Engineer: How does a small protein grip a surface that mixes acidic helices with loops carrying basic and hydrophobic side chains? That is the problem a bacterial DUF433 domain-containing protein poses for this 70-residue minibinder.

Target: MTQDKLWERISVDPNICHGKPCFKGTRVMLSIVLDSLAEGATPAEILADYPTLKSEDIQAALVYASPVSGTPLPYGA

Starting binder: MSSDLSPEALLALRRFLNFAATPRDGPPTPEEIAEARRLHDEAVRLMRATGAPAYHVERAQRIYRDIFFP

Folding the sequences together gives this model.
Amino acid sequence: MTQDKLWERISVDPNICHGKPCFKGTRVMLSIVLDSLAEGATPAEILADYPTLKSEDIQAALVYASPVSGTPLPYGA
Amino acid sequence: MSSDLSPEALLALRRFLNFAATPRDGPPTPEEIAEARRLHDEAVRLMRATGAPAYHVERAQRIYRDIFFP
Repeated sequence: MTQDKLWERISVDPNICHGKPCFKGTRVMLSIVLDSLAEGATPAEILADYPTLKSEDIQAALVYASPVSGTPLPYGA
Repeated sequence: MSSDLSPEALLALRRFLNFAATPRDGPPTPEEIAEARRLHDEAVRLMRATGAPAYHVERAQRIYRDIFFP
């Protein structure tokens, strides 16, 4: 997923989740998904927990956190 | 991760998570906040009663706070 595709899947709205980055069309914060991955959750477990998400949303969260984009990964990339 | 939870705790957690994640028009209403509290409190109660790892309680509490209390 490129940086161009990333922005299509992420929203920042001050009235949603205190303006934290969320997946577009949902109230699910990117940080929730990233923390779940860091705790060892699989993509299948994340999609079962948050059925409003798609697999491309998980990819977007990883690209958002990537060191290539200038944003540090949590760890365990 | 989900294997760390009893079936009852997992179901209660997922009911809360699905409710919280579903988009709504406008800011949370008092009725929406009351239902979120009920689902959140039941999920936390069951997770604690069954010895769930703290991570699950912590994420439910963070989601509850951040979505329903701007």

Analyst: The structures, and every judgment of stronger, weaker or unchanged binding, are computed rather than measured.

Engineer: The binder's loop residue Arg24 sits near target Arg27. True or false: changing arginine 24 to alanine loosens binding.

Analyst: False; predicted binding is tighter, making this the best design so far. Ala24 rests against target Arg27, which gains a hydrogen bond from binder Thr22. Removing repulsion between two positive charges probably helps.

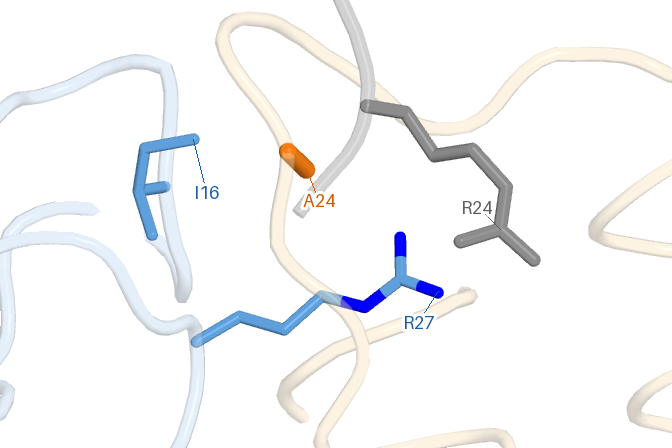
Arginine 24 (gray) to alanine (orange), with target Ile16 and Arg27 in blue. The close-ups each come from a single predicted structure, whose polar contacts are dashed; some don't hold up in repeat predictions, and the text doesn't count them.

Engineer: Leu17 in the binder's first helix touches target Asp49 and Tyr50; Phe68 in its third touches target Arg27. Would leucine 17 to lysine plus phenylalanine 68 to aspartate strengthen binding?

Analyst: No, it is predicted to weaken. Lys17 keeps both contacts and adds a salt bridge to Asp49, while Asp68 has no steady partner. The bridge may not repay the lost hydrophobic surface, but either mutation could be responsible.

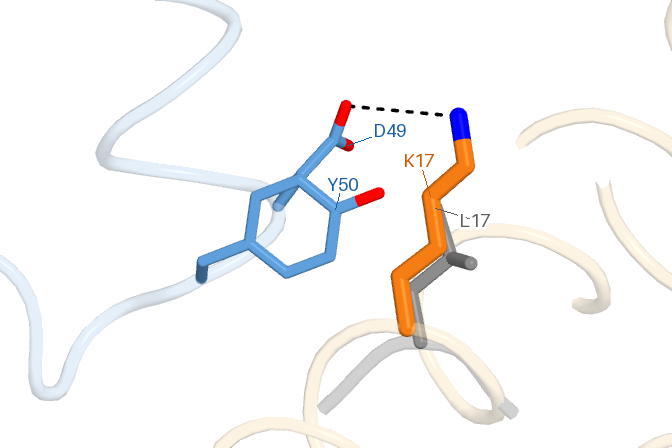
Leucine 17 to lysine, beside target Asp49 and Tyr50.

Engineer: Binder Phe19 hydrogen-bonds through its backbone to target Arg27, which Ala24 also touches. Does phenylalanine 19 to isoleucine with alanine 24 to glycine leave binding unchanged?

Analyst: No, computed binding goes down. Ile19 keeps the backbone bond, but Gly24 only grazes Arg27. Lost packing or a floppier loop could contribute, though neither mutation is isolated.

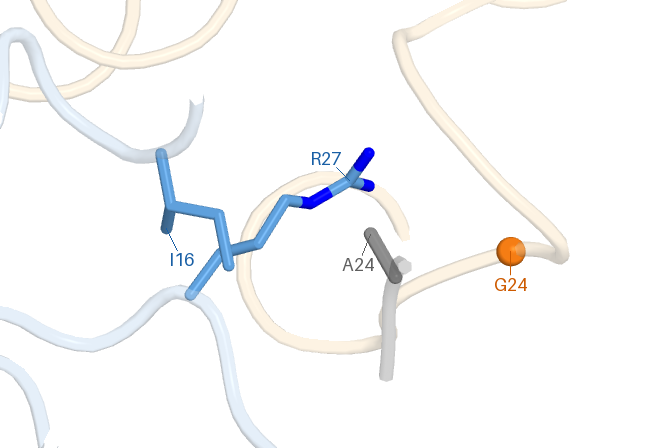
Alanine 24 to glycine, near target Ile16 and Arg27.

Engineer: Binder Asn18 hydrogen-bonds to the target backbone at Ala48 and Asp49 and touches Pro51. Binder Tyr55, in the third helix, bonds to target Ser36 and touches Glu39. Is binding worse after asparagine 18 to lysine and tyrosine 55 to lysine?

Analyst: Yes, far worse in the prediction, with no reliable bound arrangement. Lysines may be unable to replace those interactions, even beside acidic residues.

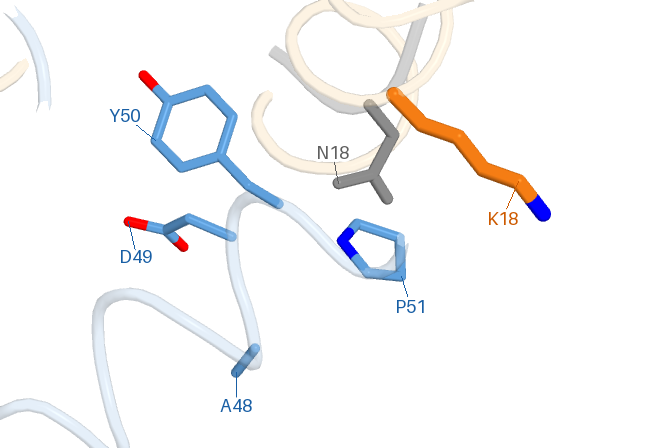
Asparagine 18 to lysine, with target Ala48, Asp49, Tyr50 and Pro51.

Engineer: Ala21 ends the binder's first helix, touching target Tyr50 and making a backbone hydrogen bond to Thr52. What's the verdict on alanine 21 to glycine?

Analyst: Unfavorable: weaker predicted binding. The backbone bond survives but the Tyr50 contact disappears, suggesting that alanine's methyl group provides useful packing.

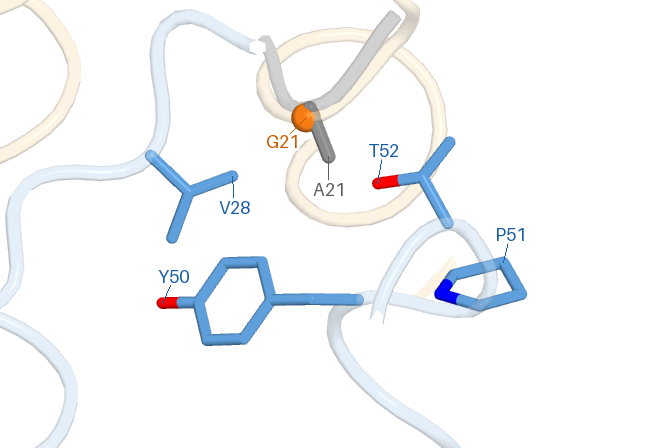
Alanine 21 to glycine, near target Tyr50 and Thr52.

Engineer: Binder Met1 touches target Gly40, and loop residue Thr22 hydrogen-bonds to target Arg27. True or false: methionine 1 to isoleucine with threonine 22 to tyrosine binds less tightly than the best design so far.

Analyst: True, as modelled. Ile1 reaches target Glu39, Gly40, Ala41 and Glu45, and Tyr22 touches target Pro51 and Thr52. However, threonine's side-chain bond and neighboring loop contacts are lost, perhaps outweighing those gains.

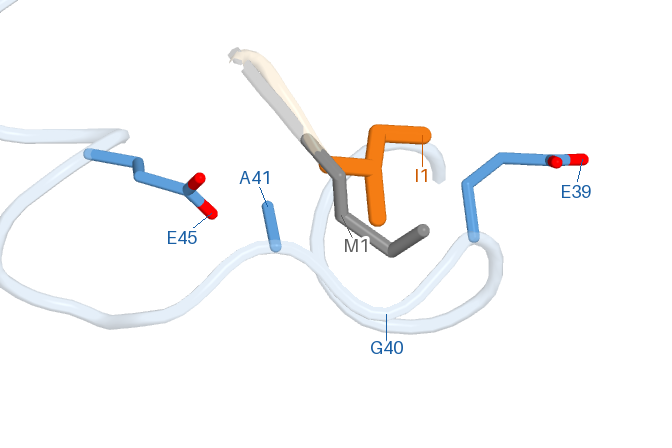
Methionine 1 to isoleucine, with target Glu39, Gly40, Ala41 and Glu45.

Engineer: Arg14, in the binder's first helix, touches target Ala48 and forms a salt bridge with Asp49; binder Arg65 only brushes target His18. Would arginine 14 to serine plus arginine 65 to glutamate strengthen binding?

Analyst: No, predicted binding weakens sharply, and the binder cannot be placed confidently. Losing the salt bridge is a plausible cause, though the glutamate could contribute.

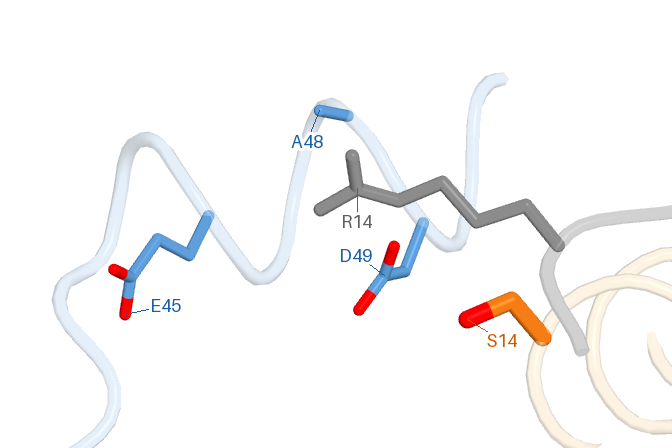
Arginine 14 to serine, near target Glu45, Ala48 and Asp49.

Engineer: Does phenylalanine 68 to valine, removing the ring that lies against target Arg27, leave binding unchanged?

Analyst: Yes, computed binding is about the same, and Phe68 stays. Val68 makes no lasting contact, while the binder's loop rearranges its backbone bonds. The ring appears dispensable.

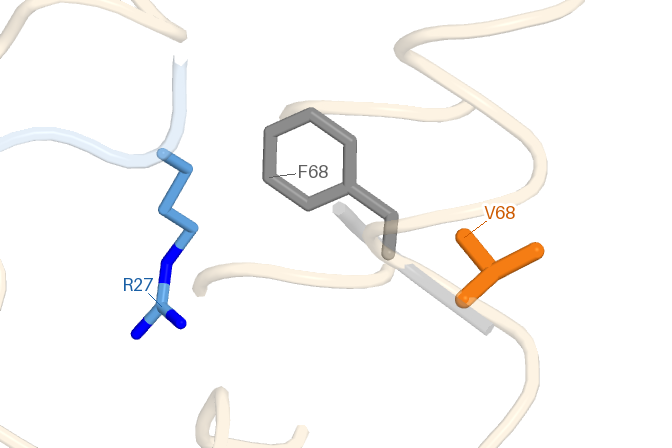
Phenylalanine 68 to valine, beside target Arg27.

Engineer: Is the binder worse after methionine 1 to serine, which shortens the side chain touching target Gly40?

Analyst: No, it is predicted to bind better, and the mutation carries forward. Ser1 hardly meets the target, while binder Ser2 gains packing against target Glu45. A small polar residue may suit this terminus, though the contacts explain little.

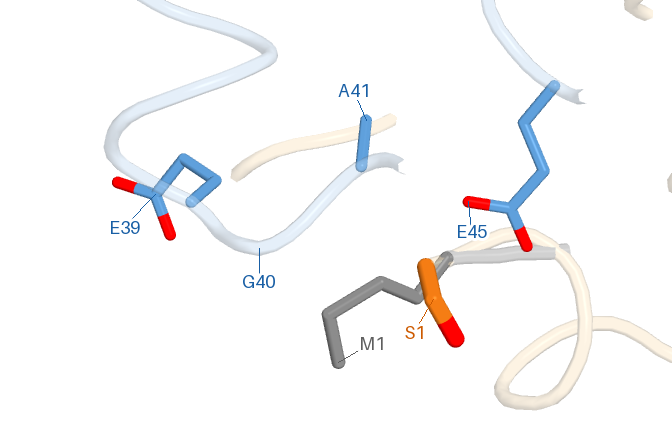
Methionine 1 to serine, with target Glu39, Gly40, Ala41 and Glu45.

Engineer: Binder Ala24 still rests against target Arg27. What's the verdict on alanine 24 to glutamate?

Analyst: Unfavorable: modelled binding is weaker. Despite its opposite charge, Glu24 scarcely contacts Arg27, and binder Asn18, Ala21 and Thr22 each lose a hydrogen bond. Compact fit seems to matter more here than charge pairing.

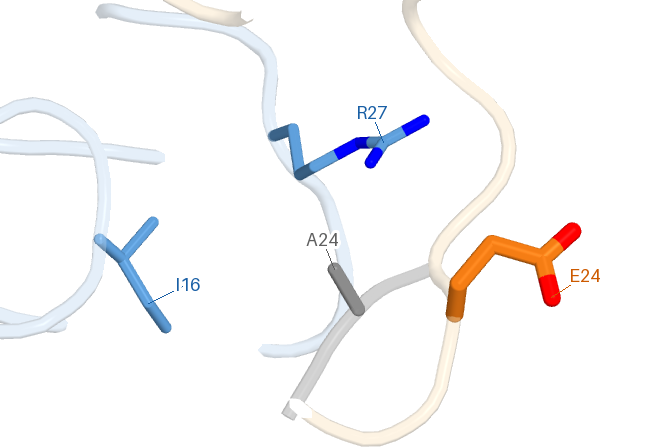
Alanine 24 to glutamate, near target Ile16 and Arg27.

Engineer: Binder Asn18 now contacts target Asp49 and Pro51, and Tyr55 touches target Glu39. True or false: asparagine 18 to leucine with tyrosine 55 to leucine loosens binding.

Analyst: True; predicted binding is far weaker, with no dependable complex to inspect. Like the lysine pair, this suggests that at least one position needs its original shape or polar group.

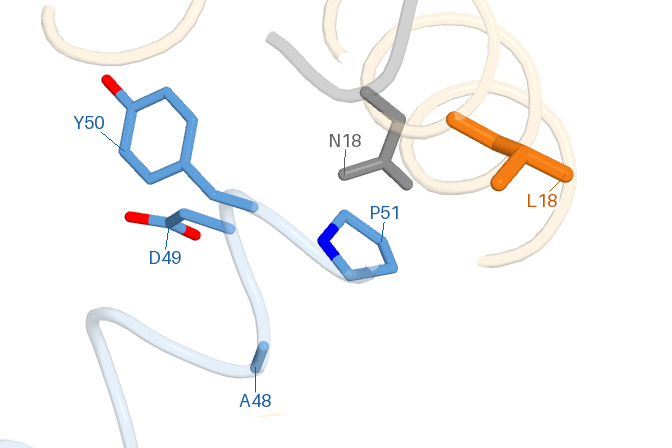
Asparagine 18 to leucine, with target Ala48, Asp49, Tyr50 and Pro51.

Engineer: Binder Ser2 hydrogen-bonds to target Glu45, and Ala24 touches target Arg27. If the binder carried serine 2 to tyrosine and alanine 24 to histidine, would binding get stronger?

Analyst: No, it is expected to weaken greatly, and the binder's placement becomes uncertain. Either ring might crowd a spot suited to a small residue.

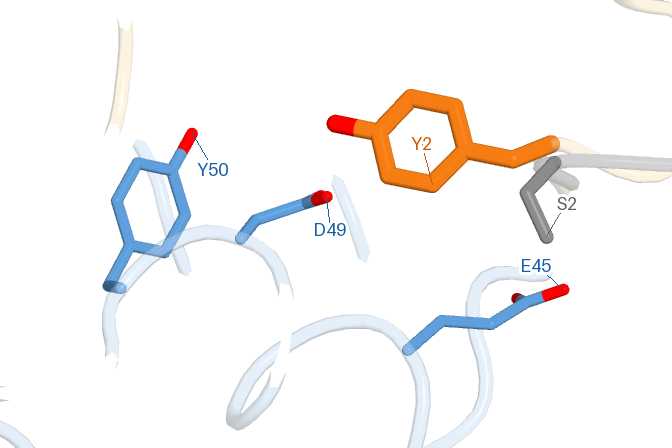
Serine 2 to tyrosine, overlaid on the earlier design's pose, with target Glu45, Asp49 and Tyr50.

Engineer: Does arginine 14 to tyrosine alone leave binding unchanged, given arginine's contacts with target Ala48 and Asp49?

Analyst: No, computed binding drops steeply, and no convincing complex emerges. Neither tyrosine nor serine supplies a positive charge, which points to the Asp49 salt bridge as an anchor.

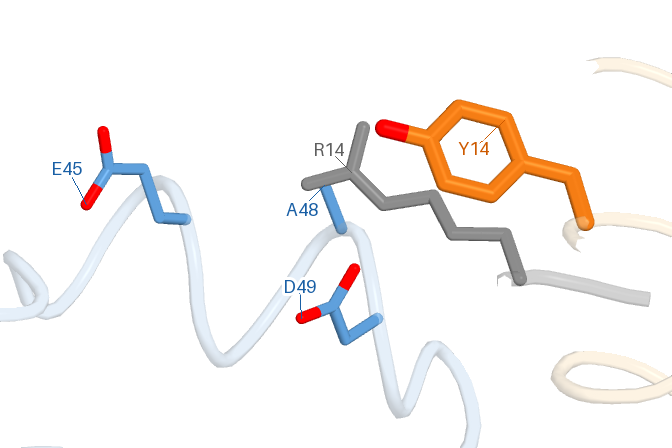
Arginine 14 to tyrosine, near target Glu45, Ala48 and Asp49.

Engineer: Binder Ala21 contacts target Tyr50 and Thr52, while loop residue Pro27 touches target Asn15. Is the design worse after alanine 21 to threonine and proline 27 to histidine?

Analyst: Yes, predicted binding is much worse. Thr21 touches target Val28 and Tyr50 but loses the Thr52 bond, and His27 finds no stable partner. Threonine's branching or the loss of proline's rigidity may distort this stretch.

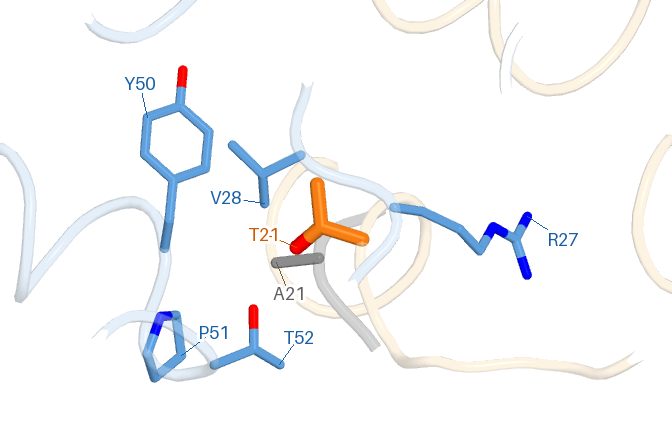
Alanine 21 to threonine, near target Val28, Tyr50 and Thr52.

Engineer: Near the binder's C-terminus, Ile67 touches target Arg27, and Phe69 bonds through its backbone to target His18. What's the verdict on isoleucine 67 to alanine with phenylalanine 69 to leucine?

Analyst: Favorable: stronger predicted binding, so both carry forward. Both contacts persist, and the binder's loop trades some backbone bonds for new ones, from Ala24 to target Gly25 and from Gly26 to target Arg27. Reduced bulk may let the loop settle, but neither mutation earns the credit alone.

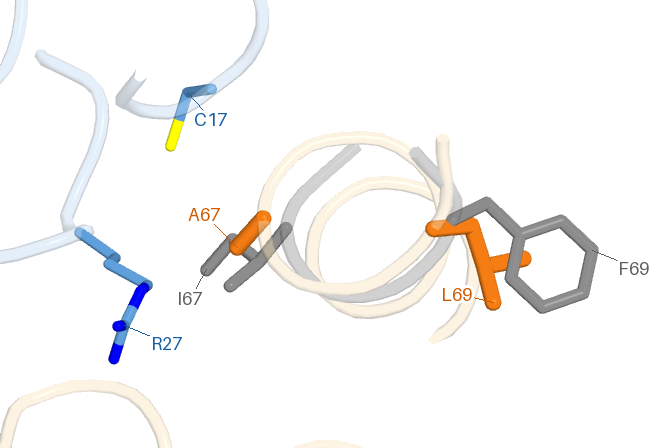
Isoleucine 67 to alanine and phenylalanine 69 to leucine, with target Cys17 and Arg27.

Engineer: Binder Ala21 still meets target Tyr50 and Thr52, and Arg65 skims target His18. True or false: alanine 21 to lysine with arginine 65 to lysine binds less tightly than the best design so far.

Analyst: True, by a wide computed margin, with no trustworthy placement. Position 65 keeps its charge, so crowding at 21 seems the likelier cause, though it is not isolated.

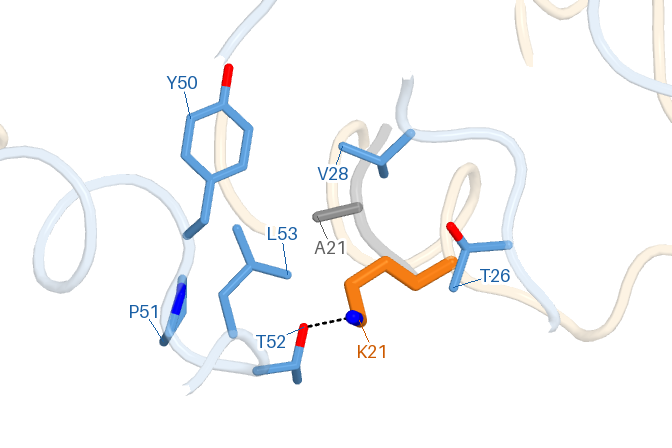
Alanine 21 to lysine, near target Val28, Tyr50 and Thr52.

Engineer: Arg59, in the binder's third helix, touches target Ile32, forms a salt bridge with Asp49 and hydrogen-bonds to Tyr50. Would arginine 59 to aspartate strengthen binding?

Analyst: No, modelled binding becomes far weaker. Asp59 loses those interactions and sits near target Glu39, probably replacing attraction with repulsion.

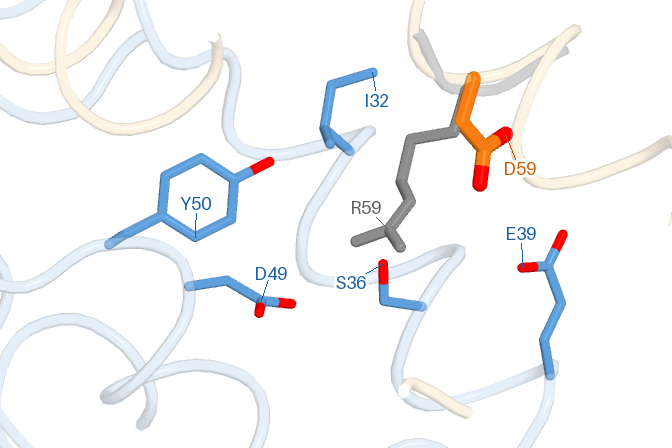
Arginine 59 to aspartate, with target Ile32, Glu39, Asp49 and Tyr50.

Engineer: Which design is best overall?

Analyst: The one combining methionine 1 to serine, arginine 24 to alanine, isoleucine 67 to alanine and phenylalanine 69 to leucine. It is predicted to bind far better than the start, with a confidently modelled interface.

Its sequence: SSSDLSPEALLALRRFLNFAATPADGPPTPEEIAEARRLHDEAVRLMRATGAPAYHVERAQRIYRDAFLP

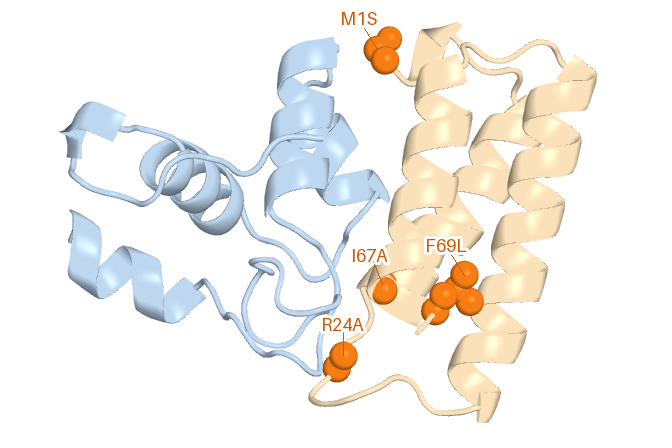
The final complex, with the target pale blue, the binder pale orange and side chains differing from the start as orange spheres.

Engineer: What does this target want from a binder?

Analyst: The predictions favor binder arginines at 14 and 59, both paired with target Asp49, and keeping Asn18 and Tyr55, whose separate contributions are unresolved. Binder Leu17 and Ile63 supply hydrophobic packing. Further modelled salt bridges, untested by mutation, join binder Glu32, Arg62 and Asp66 to target Arg27, Asp35 and Lys20, respectively.

Against the target's loops, the predictions favor small side chains that still make contact: alanine at binder positions 21 and 24. They also favor serine at 1 and Ala67 together with Leu69, while position 68 tolerates valine. They argue against removing either anchoring arginine, and against glycine, bulk or charge at 21 and 24, even where an opposite charge lies nearby.